The target is a SHOCT domain-containing protein from Eubacteriales, and the sequence used may be just one domain of it.

Target sequence: MELIDALNETYELRRKNFMFKLTGALYRPFRQEYDACVSMFLPSESITFACRMAASFYPAGFASYRYNPSDEVYGTLMVSNARIFFCRYSDKRSFSYEISADDITDVYYDTDPKEAYLRVNGRNIVFVIHDELAVVERLKKAVDELRYAQPEPEAAAPIQTNPADNMDQITEAIKNLKSLLDLGAITQEEFDAKKKQLLGL

The binder was a nanobody of 119 residues, numbered here sequentially along the chain rather than by an antibody scheme.

Starting nanobody: QVQLQESGGGLVQAGGSLRLSCAASGIIFNIDAMAWYRQTPGKQRERIAIIASSGKAFYVDSVKGRFTISRDDAKNTMYLQMNSLIPEDTAVYYCNLKESRRYRRDDFWGRGTQVTVSS

The predicted pose of the binder on its target:
């Protein structure tokens, strides 16, 4: 569907309470952000979800499920047939983040009566979304369609795992965790805690 | 406790049809995807069909056009209609729920139901 149609669909899902009357303009991208979003589209890309909403972004391997409102940025979150992506226009420049369909590793979803939390883990980056239940539920459905339209990767060789194979998997996880530490994406304390967890200590 | 229970397997002649059911208990699954896998001895488990909570379904090429996955969220039940069965469809068929509501939780699996297609 067209970006404007996807934005209108999710706008209509918003609760129309007193606060919406005061702040509802924040739920539509202004012209420069809308144009920045359209400029990102590939010729064959079809939008399945779009919403102006808050999101948080973390490096891959970050195990915290803690939602922290101070990490949130407001922008246009989109799902297409190819990726989940986010565009923010601020201070005369745009910023974007994306996870391609092939890079989605996990999806985690939690709800209460009015709100929901969605975490989309990618190979390199994690998206965390906390918003109204109706909007996040629609987002979850779009992400699931994106994710499961892809062929399932072939599994590794048939299971005759021995203890050495399990240690190889743990070693690779620690190497990935070390890479995050070296990039400054996690602290030494976070690295040590996760390393202990991976080793069963 | 979540349990998945398959039913409707059995022996059928080639060209015949079967309908598999997967009943879920201990959970309401209206937001999660559900899938059918099958496995023959000595081979890896293969996802042959998956249905999103939206009702959109995806199939591997070997079953496309012959198999239809569906779900009834009010009954917490998923179905696989298998038509035009061939001996190569002989396998143990597993129900799978793609659980996303808990951190690092493995998917839920049924115990499997045998489907045998005779020539």

The site on the target comprised a helical face from E137 to Y148, the loop after it carrying E152, and a strand from T105 to D110. At the start, the nanobody's CDR1 and CDR2 lay against the helix, its framework residues Y37 and R47 met that loop, and CDR3 reached the strand.

All structures and effects described here are a model's predictions, plausible but never checked by experiment. Each design was compared with the reference, the best sequence up to that point.

## Design 1: A52W, Y103T

In CDR2, A52 only grazed the target's E145, while Y103 in CDR3 rested against the target's Y65 and Y108. The calculation strongly disfavored the pair, and both were dropped. The model could not place the variant reliably. Tryptophan may have crowded the helix, or threonine may have given up useful aromatic packing.

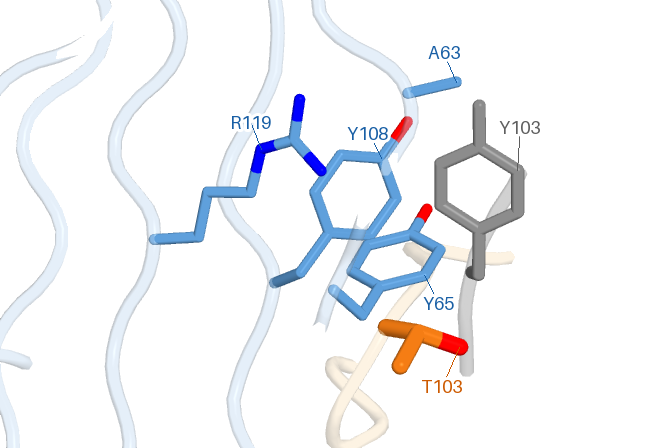
Y103T overlaid on the earlier pose near target Y65 and Y108, with the old side chain gray, the new one orange and target residues blue. Each close-up shows one of several predicted models, with close polar atoms joined by dashes; the text follows the consensus of the predictions, so the two can differ.

## Design 2: F58K, R101M

F58 in CDR2 lay on the target's Y148 and A149, and R101 in CDR3 brushed its Y109. These mutations were predicted to weaken binding greatly and were discarded. No dependable pose emerged, though a flexible, charged lysine seems a poor substitute for a ring on that nonpolar patch.

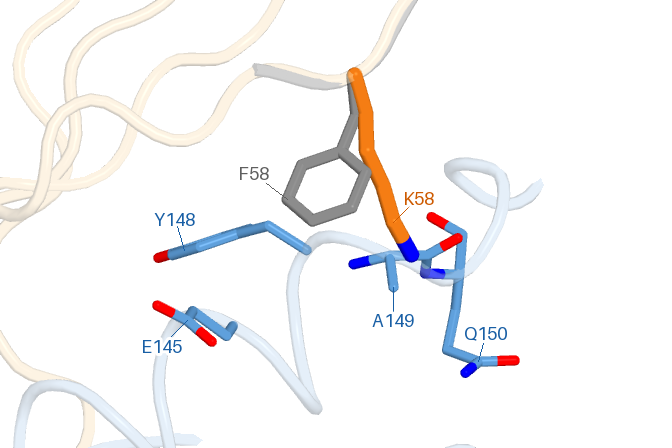
F58K overlaid on the earlier pose, beside target E145, Y148 and A149.

## Design 3: D32N, F58Y, K98R

D32 in CDR1 formed a salt bridge with the target's K140. F58 covered target Y148 and A149, and K98 in CDR3 leaned on Y148 while pairing with E152. The trio fared far worse in the calculation, leaving the reference unchanged. With the pose uncertain, I could not separate the loss of aspartate's charge from the added hydroxyl or the bulkier arginine.

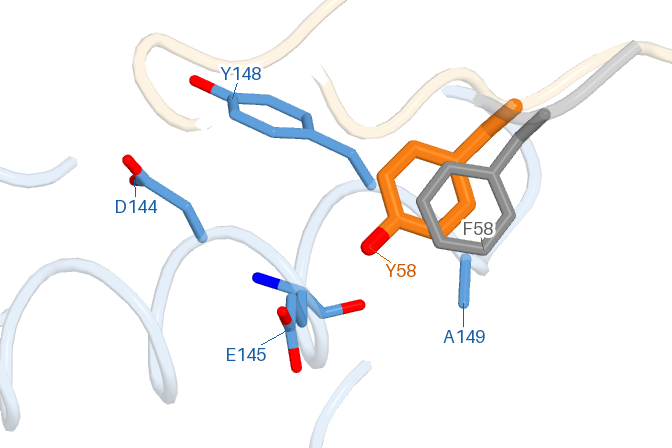
F58Y with target D144, E145, Y148 and A149.

## Design 4: A33Y, S54K, F58Y

A33 in CDR1 and F58 both touched the target's Y148, and S54 in CDR2 hydrogen-bonded to its E145. Predicted binding fell sharply, and the starting sequence stayed the reference. The complex was again poorly defined. All three side chains grew, so crowding against the helix was a reasonable guess.

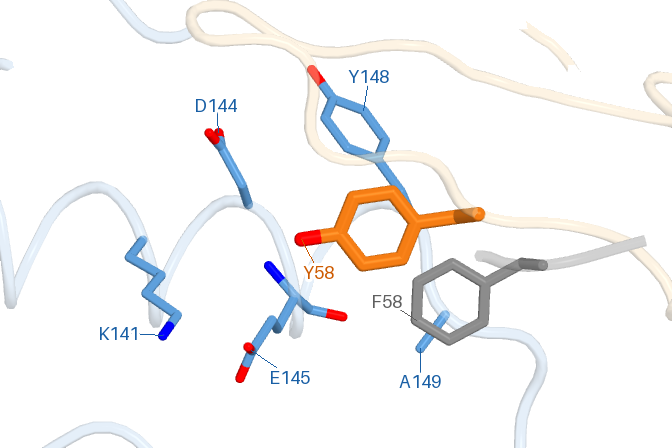
F58Y among target K141, E145, Y148 and A149.

## Design 5: A33P, D107N

A33 sat against the target's Y148, whereas the nanobody's D107 in CDR3 had no lasting partner on the target. This pair was predicted to strengthen binding and became the reference.

P33 packed on target D144 as well as Y148. N107 still made no steady contact, and K98 lost its salt bridge to target E152. Proline may have filled the space better while stiffening CDR1, although removing a negative charge at 107 could also have helped.

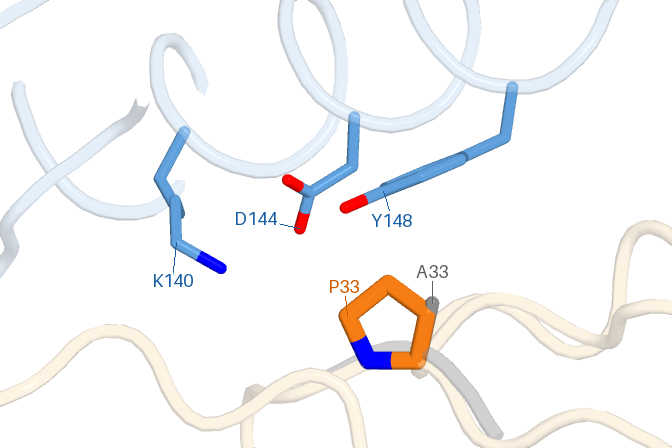
A33P beside target K140, D144 and Y148.

## Design 6: I31F, Y103F

I31 in CDR1 nestled among the target's Y109, E137 and K141, with a backbone hydrogen bond to K140. Y103 now only skimmed target Y108. The combination was heavily disfavored by the calculation and was set aside. No trustworthy pose was available to show why.

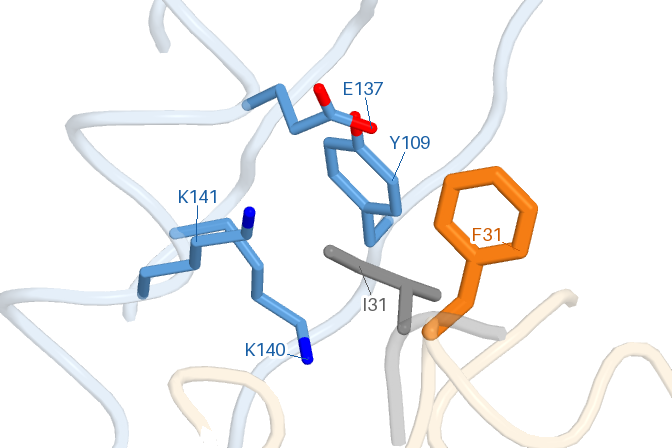
I31F overlaid on the earlier pose, among target Y109, E137, K140 and K141.

## Design 7: S54R, R101K, Y103W

S54 hydrogen-bonded to the target's E145, while R101 and Y103 lightly touched its Y109 and Y108, respectively. Much weaker binding was predicted, so none of the mutations was kept. The model found no convincing arrangement. As in design 4, a long basic residue had replaced S54, perhaps at a spot too tight for one, but other mutations accompanied it both times.

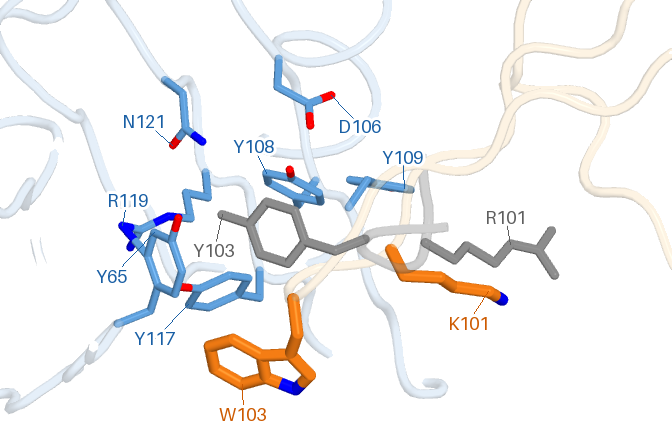
Y103W and R101K overlaid on the earlier pose, near target Y65, Y108 and Y109.

## Design 8: N30S, F58H, R105E

Neither N30 in CDR1 nor R105 in CDR3 engaged the target steadily, and F58 packed on its E145, Y148 and A149. The calculation favored this set, and all three mutations were carried forward.

The nanobody's new E105 packed on target D106 and formed a salt bridge with R147. H58 gave up target Y148 but hydrogen-bonded to E145, which also gained a salt bridge from the nanobody's K56. S30 stayed out of contact. The nanobody's S100 shifted its hydrogen bonding from the backbone of target Y109 to that of V107, while I31 and S54 lost their hydrogen bonds. Better polar pairing at 58 and 105 probably mattered, though neither mutation was tested alone.

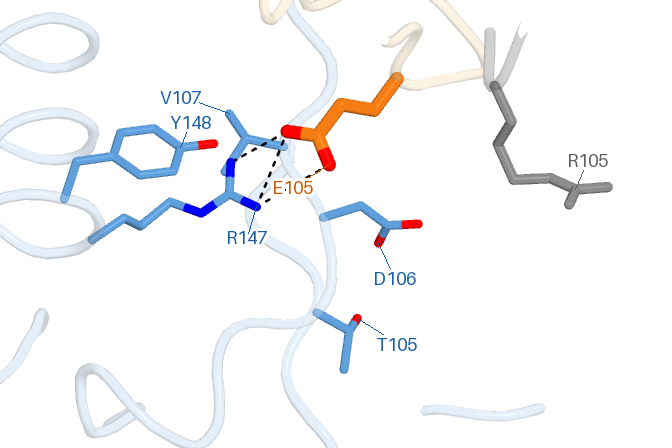
R105E near target D106, V107 and R147, with the old binder overlaid on the new pose.

## Design 9: I50F, K56H, E105W

In CDR2, I50 packed on the target's Y148 and K56 paired with its E145. The nanobody's E105 bridged to target R147. Replacing them was predicted to weaken binding severely, and design 8 remained the reference. There was no reliable pose, but removing the charged partners of both E145 and R147 was a likely cost, as was forcing a ring into position 50.

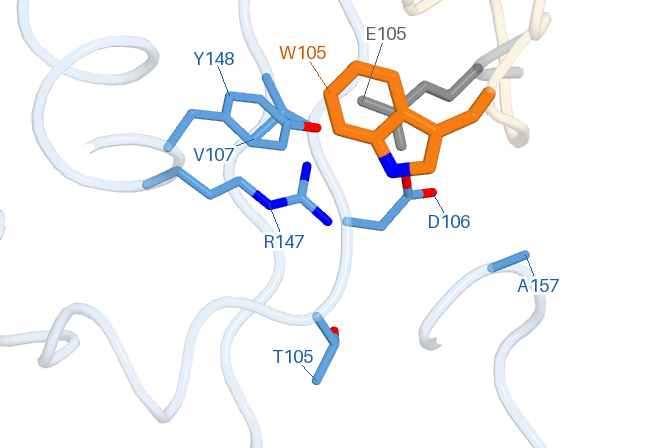
E105W near target T105, D106, V107 and R147.

## Design 10: I31F, A52L, R101N

I31 packed on the target's Y109, E137, K140 and K141, and A52 had no steady contact. R101 made a backbone-to-backbone hydrogen bond with target Y109. Predicted binding strengthened, making this the new reference.

The pose shifted, and L52 settled against target D144, E145 and Y148, while F31 made no consistent contact. N101 kept the backbone bond, which needs no particular side chain, and S100 added a hydrogen bond to the backbone of target Y109. The nanobody's D32 lost its salt bridge to K140 but also escaped the like charge of D144, both on the target. Leucine filling a gap over the helix was the most visible explanation, though not an isolated one.

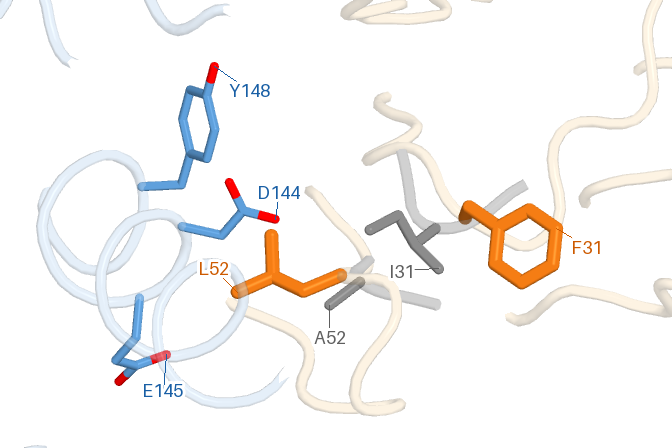
I31F and A52L with target D144, E145 and Y148, the old binder overlaid on the new pose.

## Design 11: P33N, E99P, R104W

P33 rested on the target's Y148. In CDR3, E99 had no regular partner and R104 just reached target Y108. The calculation strongly disfavored these mutations, and they were not retained.

In a shifted pose, N33 hydrogen-bonded to target D144, W104 packed on target Y108 and R119, and P99 made no steady contact. However, L52 left target E145, and S100 traded its hydrogen bonds to the backbone of V107 and Y109 for a main-chain bond to Y109. Proline may have distorted CDR3, and the added contacts evidently did not compensate.

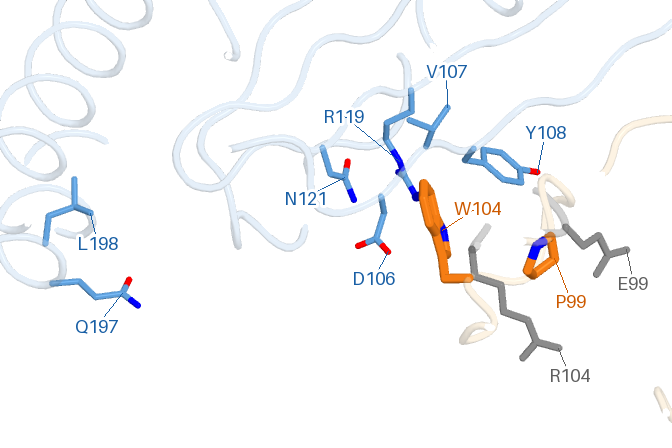
R104W and E99P near target V107, Y108 and R119.

## Design 12: P33R, L52F, R104I

P33 and L52 shared the target's Y148, with L52 also covering D144 and E145, while R104 grazed target Y108. A large loss of binding was predicted, and design 10 stood. The nanobody could not be positioned with confidence. Larger side chains at both 33 and 52 may have overfilled the space around Y148.

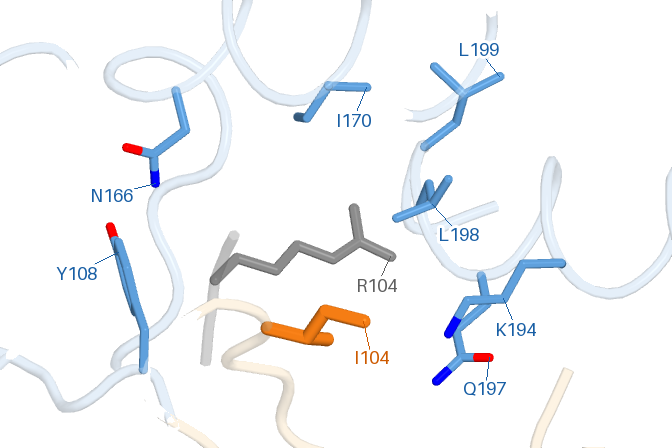
R104I overlaid on the earlier pose, near target Y108, Q197 and L198.

## Design 13: P33D, N107R

P33 lay against the target's Y148, and the nanobody's N107 had no stable contact. This pair came out far behind the reference in the calculation and was abandoned. No clear pose resulted, but an aspartate at 33 would sit near the target's D144, where repulsion seemed plausible.

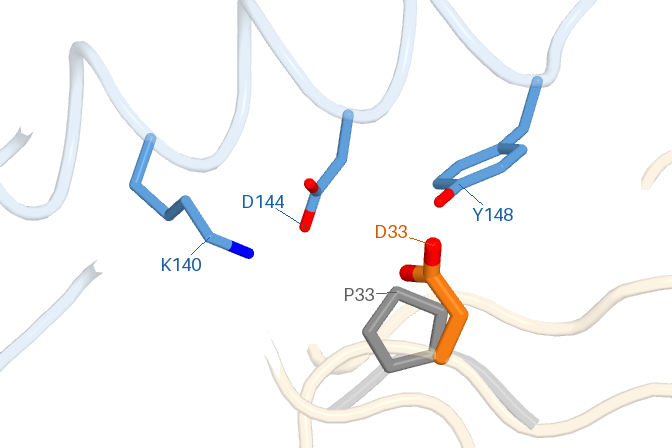
P33D overlaid on the earlier pose, beside target K140, D144 and Y148.

## Design 14: F29N, Y103F

F29 in CDR1 made no steady target contact, and Y103 only brushed the target's Y108. The mutations were favored by the calculation and joined the reference.

N29 remained uninvolved, and F103 lightly touched target S64 and Y108. The nanobody's F31 gained a backbone hydrogen bond to target K140, while L52 lost touch with E145. The mutated residues' own contacts explained little, so CDR1 may simply have settled differently. I31F and Y103F, rejected together in design 6, were now both present, suggesting that their effect depended on the surrounding sequence.

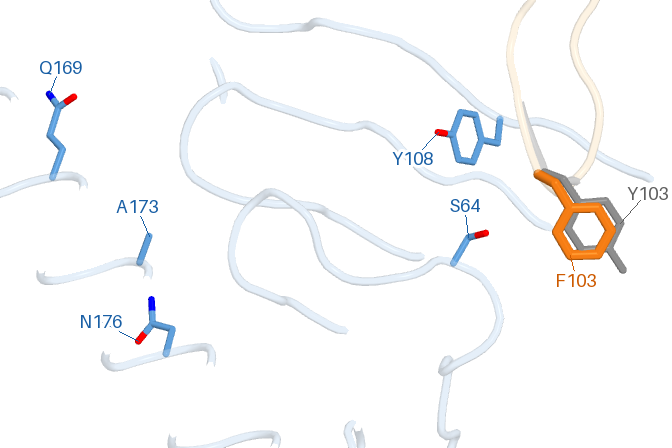
Y103F near target S64 and Y108.

## Design 15: F31L, P33A, H58F

F31 packed on the target's Y109 and E137 and hydrogen-bonded through its backbone to K140. P33 skimmed target K140, D144 and Y148, and H58 hydrogen-bonded to E145 while touching A149. The changes were predicted to weaken binding, so design 14 was retained.

Neither L31 nor A33 held a steady contact. F58 packed on target E145, Y148 and A149 but could not supply the hydrogen bond. D32 regained its salt bridge to target K140, along with its closeness to D144, and S100 lost its bonds to the target strand. These lost hydrogen bonds and the looser CDR1 packing probably outweighed the gains.

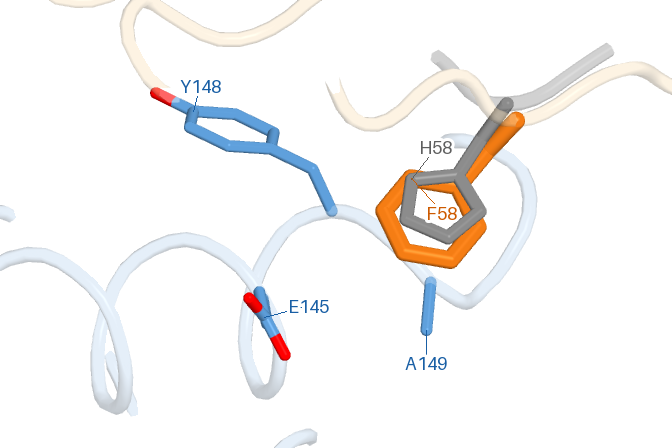
H58F beside target E145, Y148 and A149.

## Design 16: P33D, K98T, N101M

P33 lightly touched the target's K140, D144 and Y148, K98 packed on Y148, and N101 bonded to the backbone of target Y109. The calculation disfavored this set by a wide margin, and the reference held. The pose was unresolved. Aspartate may again have repelled D144, and threonine was probably too short to reach Y148.

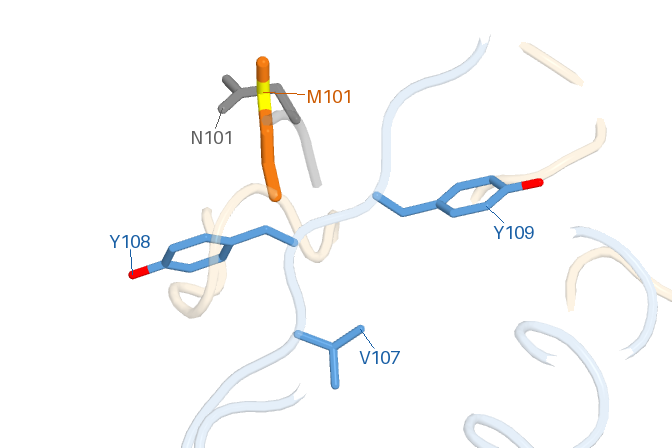
N101M overlaid on the earlier pose, beside target V107, Y108 and Y109.

## Design 17: L52Y, R102Y

L52 packed on the target's D144 and Y148, and R102 in CDR3 lay against its D110 and Y117. The two tyrosines were predicted to weaken binding drastically and were rejected. No credible pose was found. Every design with an aromatic residue at 52 had now fared badly, hinting at limited room, although losing arginine beside the acidic D110 could also have hurt.

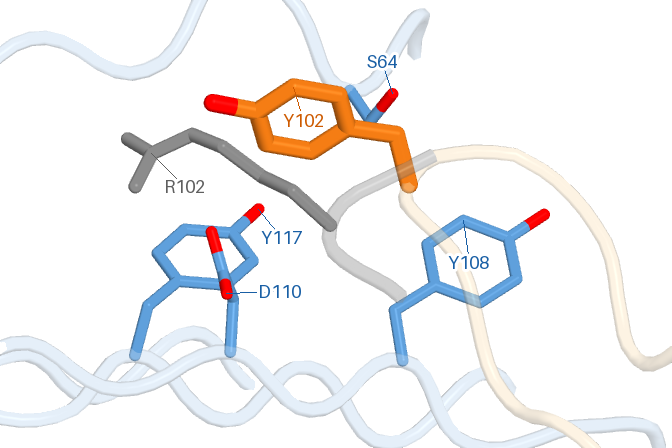
R102Y overlaid on the earlier pose, near target Y108, D110 and Y117.

## What the target wants from a binder

Design 14 was the best overall, with a confidently modelled interface and much stronger predicted binding than the start. It carried F29N, N30S, I31F, A33P, A52L, F58H, R101N, Y103F, R105E and D107N.

Final nanobody: QVQLQESGGGLVQAGGSLRLSCAASGIINSFDPMAWYRQTPGKQRERIAIILSSGKAHYVDSVKGRFTISRDDAKNTMYLQMNSLIPEDTAVYYCNLKESNRFREDNFWGRGTQVTVSS

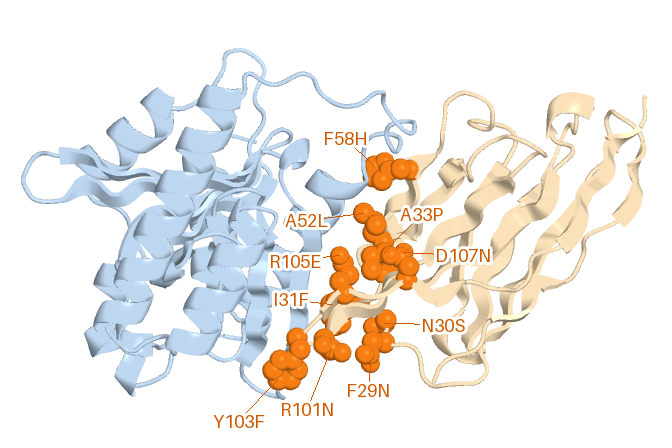
The final complex, with the target pale blue, the binder pale orange and side chains that differ from the start shown as orange spheres.

The predictions favored surrounding the target's Y148 with aliphatic surface from the nanobody's I50, L52 and the stem of K98, with a compact proline nearby at 33. The nanobody's F31 covered target Y109 and E137. Around this packing, the favored design matched polar partners: K56 and H58 for the target's E145, framework Y37 and R47 for its E152, and E105 for its R147. In CDR3, S100 and the backbone of N101 hydrogen-bonded to the target strand, and R102 lay on target D110 and Y117.

The calculations argued against aromatic residues at nanobody positions 50 and 52, large or charged ones at 33, long basic ones at 54, lysine or tyrosine at 58, and giving up K56, K98 or E105. Since every mutation was tested in combination, these remain tendencies inferred from the predictions.